Nanobody variants against a cyclophilin-like protein

The target is a cyclophilin-like domain-containing protein from Lactobacillaceae.

Target sequence: MKKISIEVQGKLYLAELEESKVSNEIQEQLPLNLKLNRSGSNEYYNSLPKSIKATANGTSHVQPGYIYYFAGSNAFSLNFADLNISPYSVIEIGRIVDSSLIEVLINGPETIDIKITLL

Starting nanobody, numbered sequentially along the chain: QVQLVETGGGLVQAGGSLRLSCAASGNTFSKLFMGWYRQAPGKQRELVAAIGIGGETNYADSVQGRFTISRDNAKNAVYLQMNSLTPEDTAVYFCNAVEFGPGSYRPKYDYWGQGTQVTVSS

This is the structural model for those sequences.
Amino acid sequence: MKKISIEVQGKLYLAELEESKVSNEIQEQLPLNLKLNRSGSNEYYNSLPKSIKATANGTSHVQPGYIYYFAGSNAFSLNFADLNISPYSVIEIGRIVDSSLIEVLINGPETIDIKITLL
Amino acid sequence: QVQLVETGGGLVQAGGSLRLSCAASGNTFSKLFMGWYRQAPGKQRELVAAIGIGGETNYADSVQGRFTISRDNAKNAVYLQMNSLTPEDTAVYFCNAVEFGPGSYRPKYDYWGQGTQVTVSS
């Protein structure tokens, strides 16, 4: 796992990215500034600036506190609730370590600006 | 608009194999999430198999290990290889295509073929 910080609303939160082919391609794009959109009651997401060439098996059951990648739209996702998204799947690329960020996401607005930096 | 045409259905004896094909119209095929669904008489339409833009696959438990979905972006086609067929596989099989919005795994447009009958006799 590679340590990262996620800055939201001027505050830094600890998270981790996996050391996988998909996650490593995402890490090569760091630092990132993203405007994330809230979708339903489970995630904040948006497209990465560069496409990912690697592939991996995914999951259709997204879980709170996990960071996912969706190949279909090149999307980065911070997840804060359980959801079954079958027949679609997302690739796990990391997790939120500082659980207080999960509460921030649960109660958050329609959009958030985040900055993601390797530690 | 996307138009989908299924072929390859028919009558086959139990234990046999069939290969279904779905031809898609349009120049955006490589951006579509593709799937096969089936509907048996008196039952709801159910997922059989799906294949994503990056080639990732998802199968219903009842067909895992027997069916294989694949895609050929150069031919704008998706295929379902069905092996070890049983009478319980008898259904109309529908091709499905999904177009996603930017940065989301939620469908923007959802397209369906007319279906092809698969009948497995004992």
């Amino acid at each position: 796992m590679k340590k990262i910080s996620i800055e939201v609303q001027g505050k830094l939160y600890l998270a981790e990215l996996e050391e996988s082919k998909v996650s490593n391609e995402i890490q090569e794009q760091l630092p990132l500034n993203l405007k994330l959109n809230r979708s339903g009651s489970n995630e904040y997401y948006n497209s990465l600036p560069k496409s990912i060439k690697a592939t991996a098996n995914g999951t259709s059951h997204v879980q709170p506190g996990y960071i996912y990648y969706f190949a279909g739209s090149n999307a980065f996702s911070l997840n804060f609730a359980d959801l079954n998204i079958s027949p679609y799947s997302v690739i796990e690329i990391g997790r939120i370590v500082d659980s207080s960020l999960i509460e921030v996401l649960i109660n958050g607005p329609e959009t958030i600006d985040i900055k993601i930096t390797l530690l | 608009q996307v138009q989908l045409v299924e072929t390859g259905g028919g009558l086959v004896q139990a234990g046999g194999s069939l290969r279904l094909s779905c031809a898609a119209s349009g120049n955006t095929f490589s951006k579509l999430f593709m799937g096969w669904y089936r509907q048996a008489p008196g039952k709801q339409r159910e997922l059989v198999a799906a294949i994503g833009i990056g080639g990732e696959t998802n199968y219903a438990d009842s067909v895992q290990g027997r069916f294989t979905i694949s895609r050929d972006n150069a031919k704008n086609a998706v295929y379902l290889q069905m092996n070890s067929l049983t009478p319980e596989d008898t259904a109309v099989y529908f091709c499905n295509a999904v177009e996603f919005g930017p940065g989301s795994y939620r469908p923007k447009y959802d397209y369906w073929g007319q279906g092809t009958q698969v009948t497995v006799s004992s």

All structures and binding effects described here are predicted by computation rather than measured in a laboratory.

What happens when the starting nanobody receives S104→W and P107→F, both in CDR3?

Prediction: The pair is predicted to be harmful. Originally, S104 rests on target Y45 and hydrogen-bonds through its backbone to target S73, while P107 lies against target Y88. The variant has no reliable modelled pose. Either large ring might crowd the loop, but their effects cannot be separated. The starting sequence remains the working design.

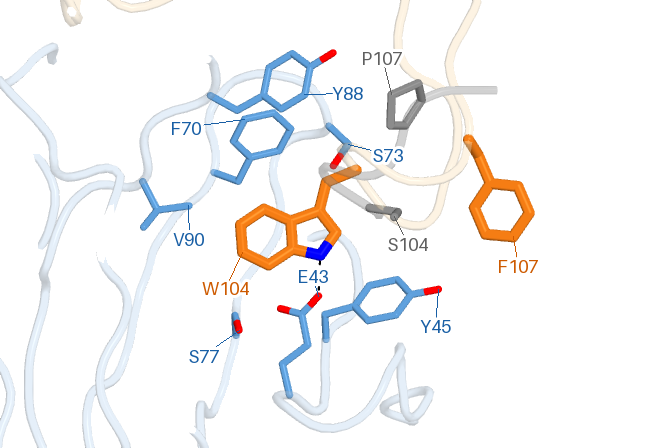
S104→W and P107→F near target Y45, S73 and Y88, with old side chains gray, new ones orange and target residues blue. Here and below, any dashes link polar atoms that lie close in one sampled model; the text follows the consensus of the predictions, so the two can differ.

How does N58→M in CDR2 fare together with G103→H in CDR3?

Prediction: This variant is expected to be harmful and is dropped. Binder N58 hydrogen-bonds to the backbone of target P87, and G103 only grazes target Y45, S47, S73 and A75. No dependable pose emerges afterward. Methionine cannot reproduce the amide's hydrogen bond, a possible but unproven cause.

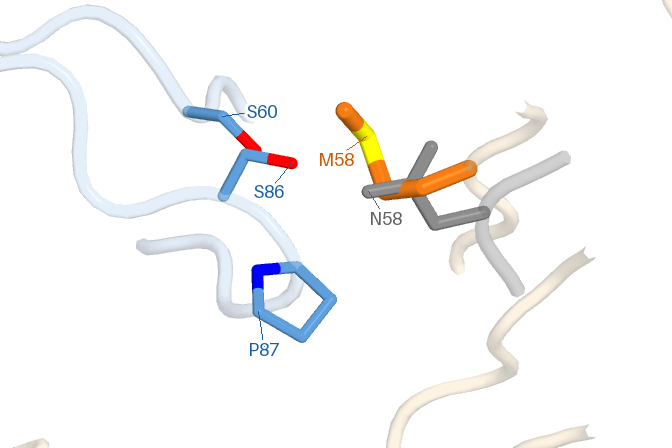
N58→M with target S60, S86 and P87.

What comes of F33→W in CDR1 with G55→L in CDR2?

Prediction: The combination is predicted to be helpful and becomes the working design. Where F33 lay against target P87 and Y88, W33 meets F70, Y88 and S89. Binder N58 gains a hydrogen bond to target S86. Position 55 makes no lasting contact before or after, so the broader indole ring is the likelier contributor, though it is not tested alone.

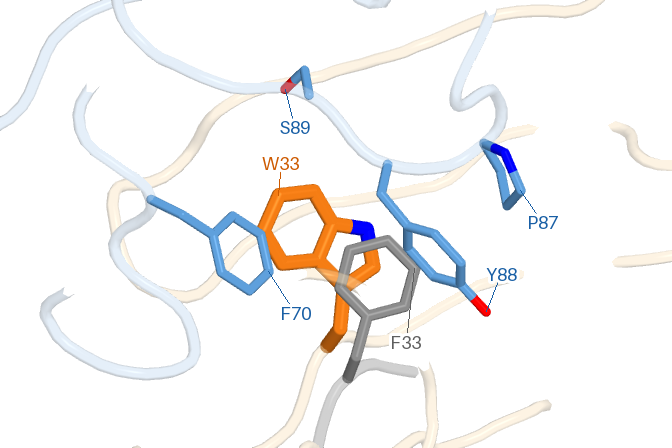
F33→W with target F70, P87, Y88 and S89.

What does S104→A do in CDR3?

Prediction: It is predicted to be harmful, so serine stays. Alanine still touches target Y45, but the backbone hydrogen bond to target S73 disappears. Binder N58 also loses its bond to target P87, although F100 picks up target G72. Since the lost bond at 104 belongs to the backbone, removing the hydroxyl probably acts indirectly, by shifting the loop.

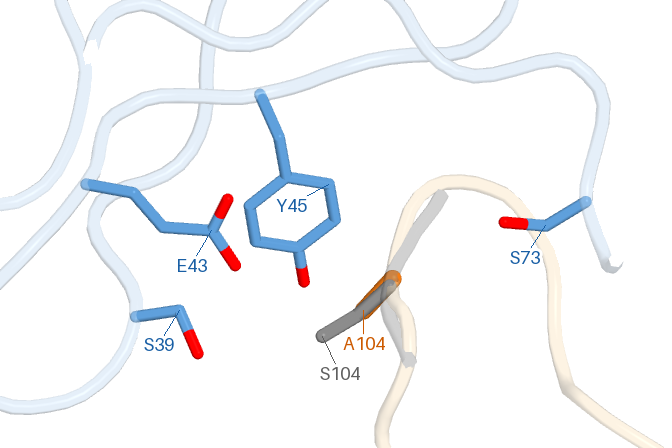
S104→A with target E43, Y45 and S73.

What is the effect of G101→F in CDR3?

Prediction: The replacement is expected to be very harmful and is discarded. G101 only brushes target S73, yet the phenylalanine variant cannot be placed with confidence. That faint contact explains little. Glycine may instead permit a backbone bend that other residues adopt poorly.

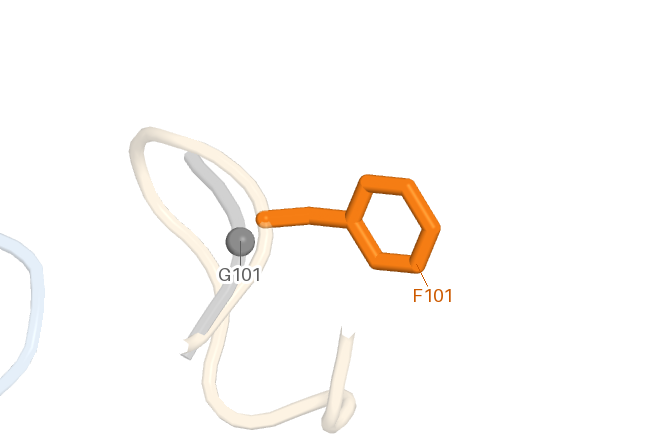
G101→F, with no target residue close enough to be drawn.

How do F100→I and P102→M fare together in CDR3?

Prediction: They are predicted to be very harmful, leaving the working design unchanged. Binder F100 sits against the rings of target F70 and Y88, while P102 skims target Y45 and S73. The variant's position on the target is uncertain. Losing the aromatic ring, proline's rigidity or both could be responsible.

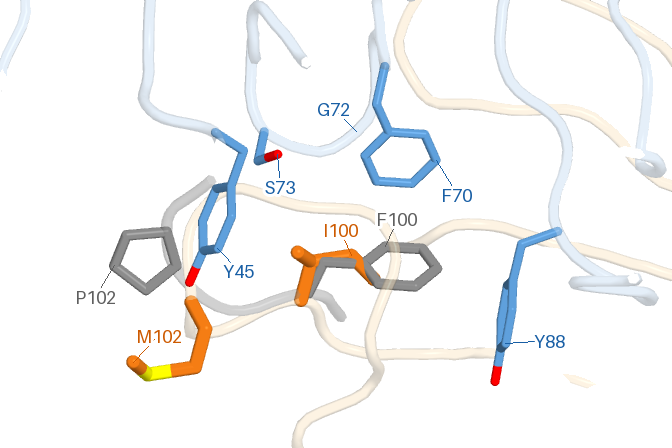
F100→I and P102→M with target Y45, F70, S73 and Y88.

What about F100→L alone?

Prediction: This is predicted to be very harmful, and F100 is retained. The packing against target F70 and Y88 gives way to an unreliable pose. Leucine is hydrophobic too, so this aromatic patch appears to need the size or flat face of a ring.

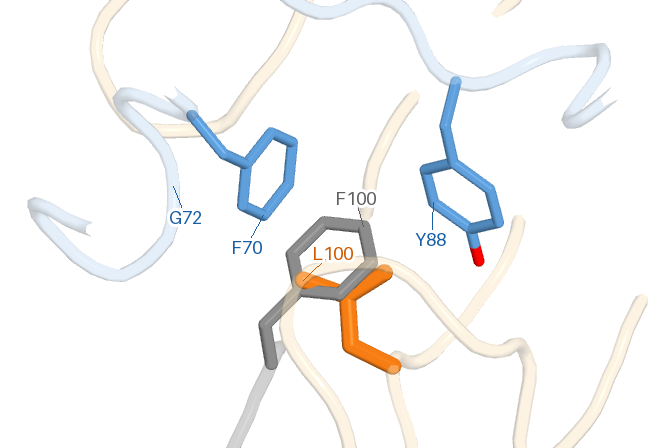
F100→L with target F70, G72 and Y88.

What follows from G101→Q and G103→M in CDR3?

Prediction: The pair is computed to be very harmful and is set aside. In the working design, G101 lightly touches target S73 and G103 forms a backbone hydrogen bond with it. The variant yields no trustworthy arrangement. This fits a need for glycine at 101, although M103 may share the responsibility.

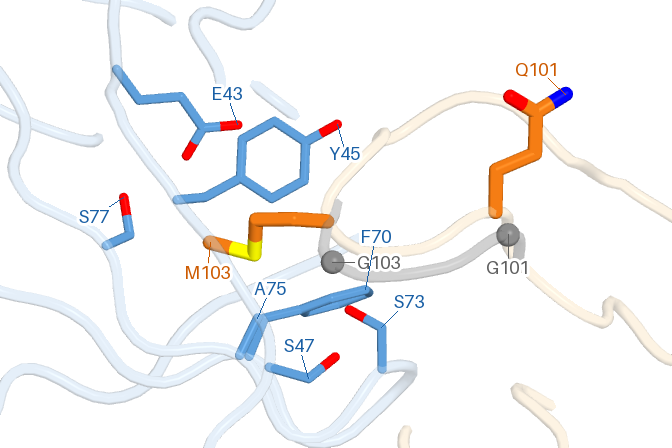
G101→Q and G103→M with target E43, Y45, F70 and S73.

How does the design respond to S104→N?

Prediction: The replacement is predicted to be helpful and joins the working design. Serine touched target Y45 and bonded to S73 through its backbone. Asparagine instead hydrogen-bonds to target E43 and packs against E43, Y45 and F70, while binder P102 gains a backbone hydrogen bond to target Y45. A compact amide seems well suited to a site with a carboxylate beside aromatic rings.

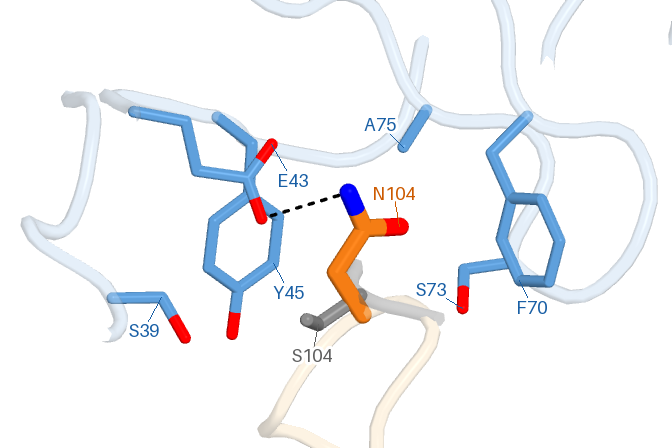
S104→N with target E43, Y45, F70 and S73.

What results from A50→V in CDR2 with P107→L in CDR3?

Prediction: Together they are expected to be very harmful, and neither is kept. Binder A50 just reaches target P87, and P107 rests on target Y88. No convincing pose remains. Valine may crowd the target's loop, or CDR3 may depend on proline for its shape.

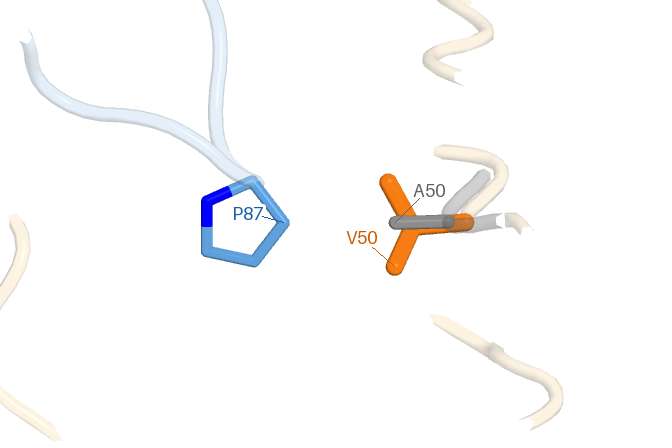
A50→V with target P87.

And what of A50→L with N104→K?

Prediction: This variant is predicted to be very harmful and is not adopted. It alters both the light touch on target P87 and the contacts with target E43, Y45 and F70, and its placement is unresolved. Lysine could in principle pair with E43, but may be too long here. Crowding at binder position 50 is also plausible.

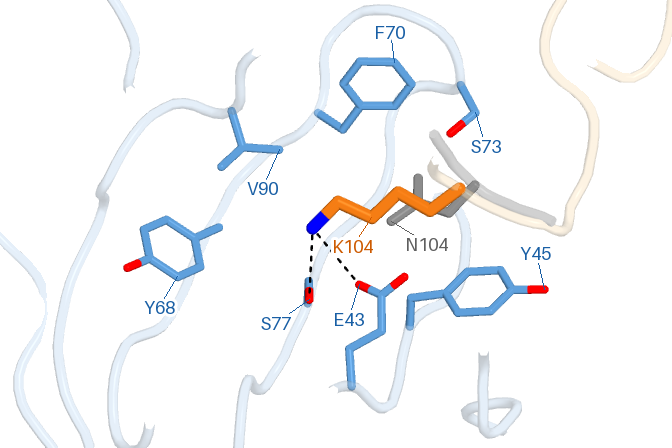
N104→K with target E43, Y45, F70 and S73.

What happens with G54→H in CDR2 and G103→H in CDR3?

Prediction: The pair is predicted to be very helpful, giving a new working design. G54 only skimmed target T55, A56 and A71. H54 hydrogen-bonds to the backbone of target I52 and A54, packs against I52, K53 and A71, and makes a backbone-to-backbone bond with A56. H103 hydrogen-bonds to target Y45, which glycine hardly reached. Histidine's ring can both pack and hydrogen-bond, which probably suits these sites.

Nearby, binder W33, L55 and E56 gain contact with target A71, T55 and S89, respectively. Binder I53 leaves target G72, while P102 and Y105 lose their bonds to target Y45 and N42. H54 makes the more extensive new contacts, but neither replacement is tested alone, and H103 also appeared in the unfavorable variant with M58.

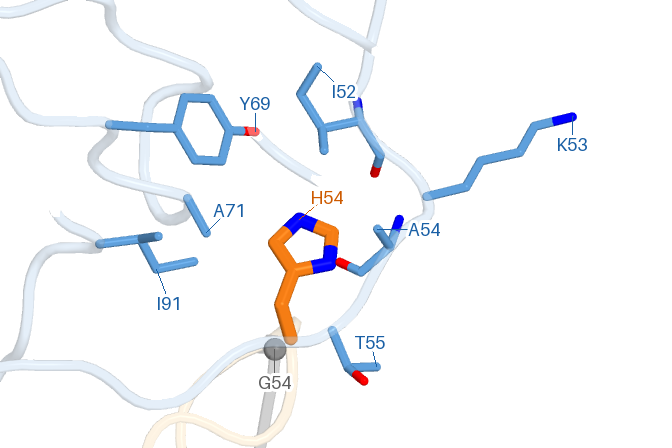
G54→H with target I52, K53, A54, T55 and A71.

How does W33→Y in CDR1 fare alongside N104→L in CDR3?

Prediction: The combination is predicted to be very harmful, so W33 and N104 stay. Tryptophan covers target F70, A71, G72, Y88 and S89, whereas tyrosine merely grazes Y88 and S89. Leucine preserves the packing at 104 but lacks asparagine's hydrogen bonds, by now to both target E43 and S73. Binder H103 also loses its bond to target Y45. Reduced coverage and lost polar contacts may both matter.

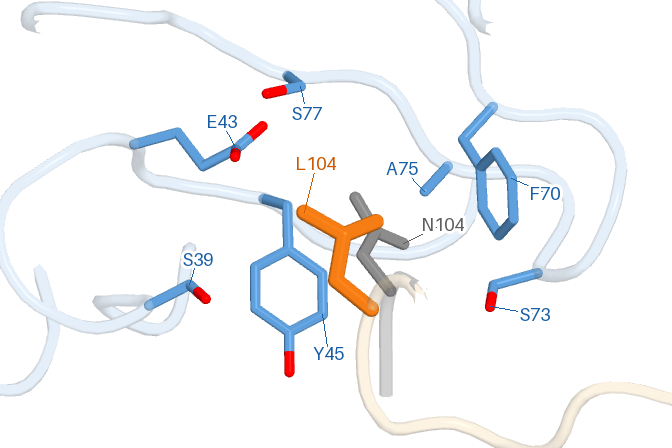
N104→L with target E43, Y45, F70 and S73.

What do L55→N in CDR2 and P102→Y in CDR3 bring?

Prediction: They are expected to be harmful and are not carried forward. Like leucine, N55 lies against target T55, and like proline, Y102 scarcely touches target Y45 and S73. These similar contacts do not explain the outcome. Binder H103 loses its bond to target Y45, perhaps because the neighboring proline helped position it.

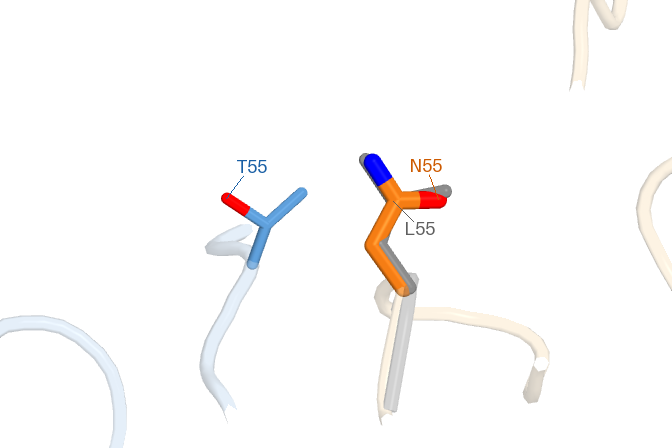
L55→N with target T55.

What is the outcome of L55→Q in CDR2 with F100→L in CDR3?

Prediction: This pair is predicted to be very harmful, and the working design stands. Beforehand, binder L55 contacts target T55, and F100 contacts target F70, G72 and Y88. Afterward, no pose is credible. F100→L was already very unfavorable alone, so little can be inferred about glutamine.

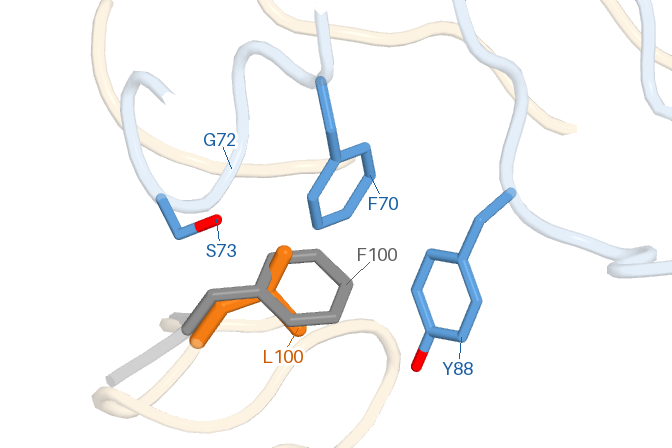
F100→L with target F70, G72, S73 and Y88.

The best design overall carries F33→W, G54→H, G55→L, G103→H and S104→N. It is predicted to be much better than the start, with a confidently modelled interface.

Final sequence: QVQLVETGGGLVQAGGSLRLSCAASGNTFSKLWMGWYRQAPGKQRELVAAIGIHLETNYADSVQGRFTISRDNAKNAVYLQMNSLTPEDTAVYFCNAVEFGPHNYRPKYDYWGQGTQVTVSS

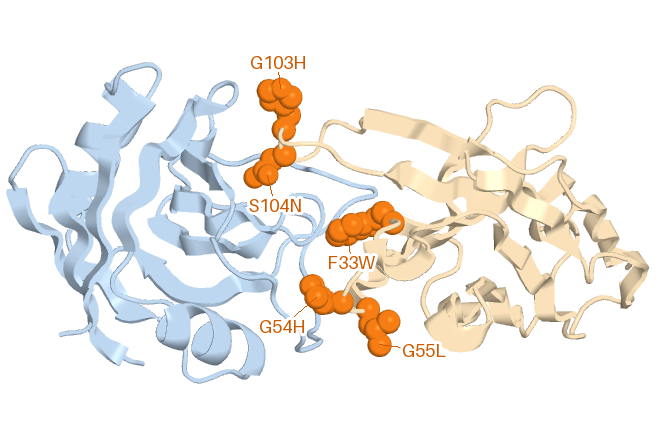
The whole final complex, with the target pale blue, the binder pale orange and side chains that differ from the start shown as orange spheres.

For this target, the predictions favor aromatic side chains over its F70 and Y88: phenylalanine at binder position 100 and probably tryptophan at 33. Around target E43 and Y45, they favor residues that both fit and hydrogen-bond, most clearly N104, accompanied by H103 and the unvaried Y105. Binder H54 extends the interface to the backbone of target I52, A54 and A56, while N58 bonds to target S60, S86 and P87. Binder L47 and A50 supply nonpolar contact with target P87.

The predictions argue against leucine at binder position 100, alanine at 104 and phenylalanine in place of G101. More tentatively, because the evidence comes from paired replacements, they favor keeping A50 small, retaining N58, P102 and P107, and avoiding bulky, long or purely nonpolar side chains at 104.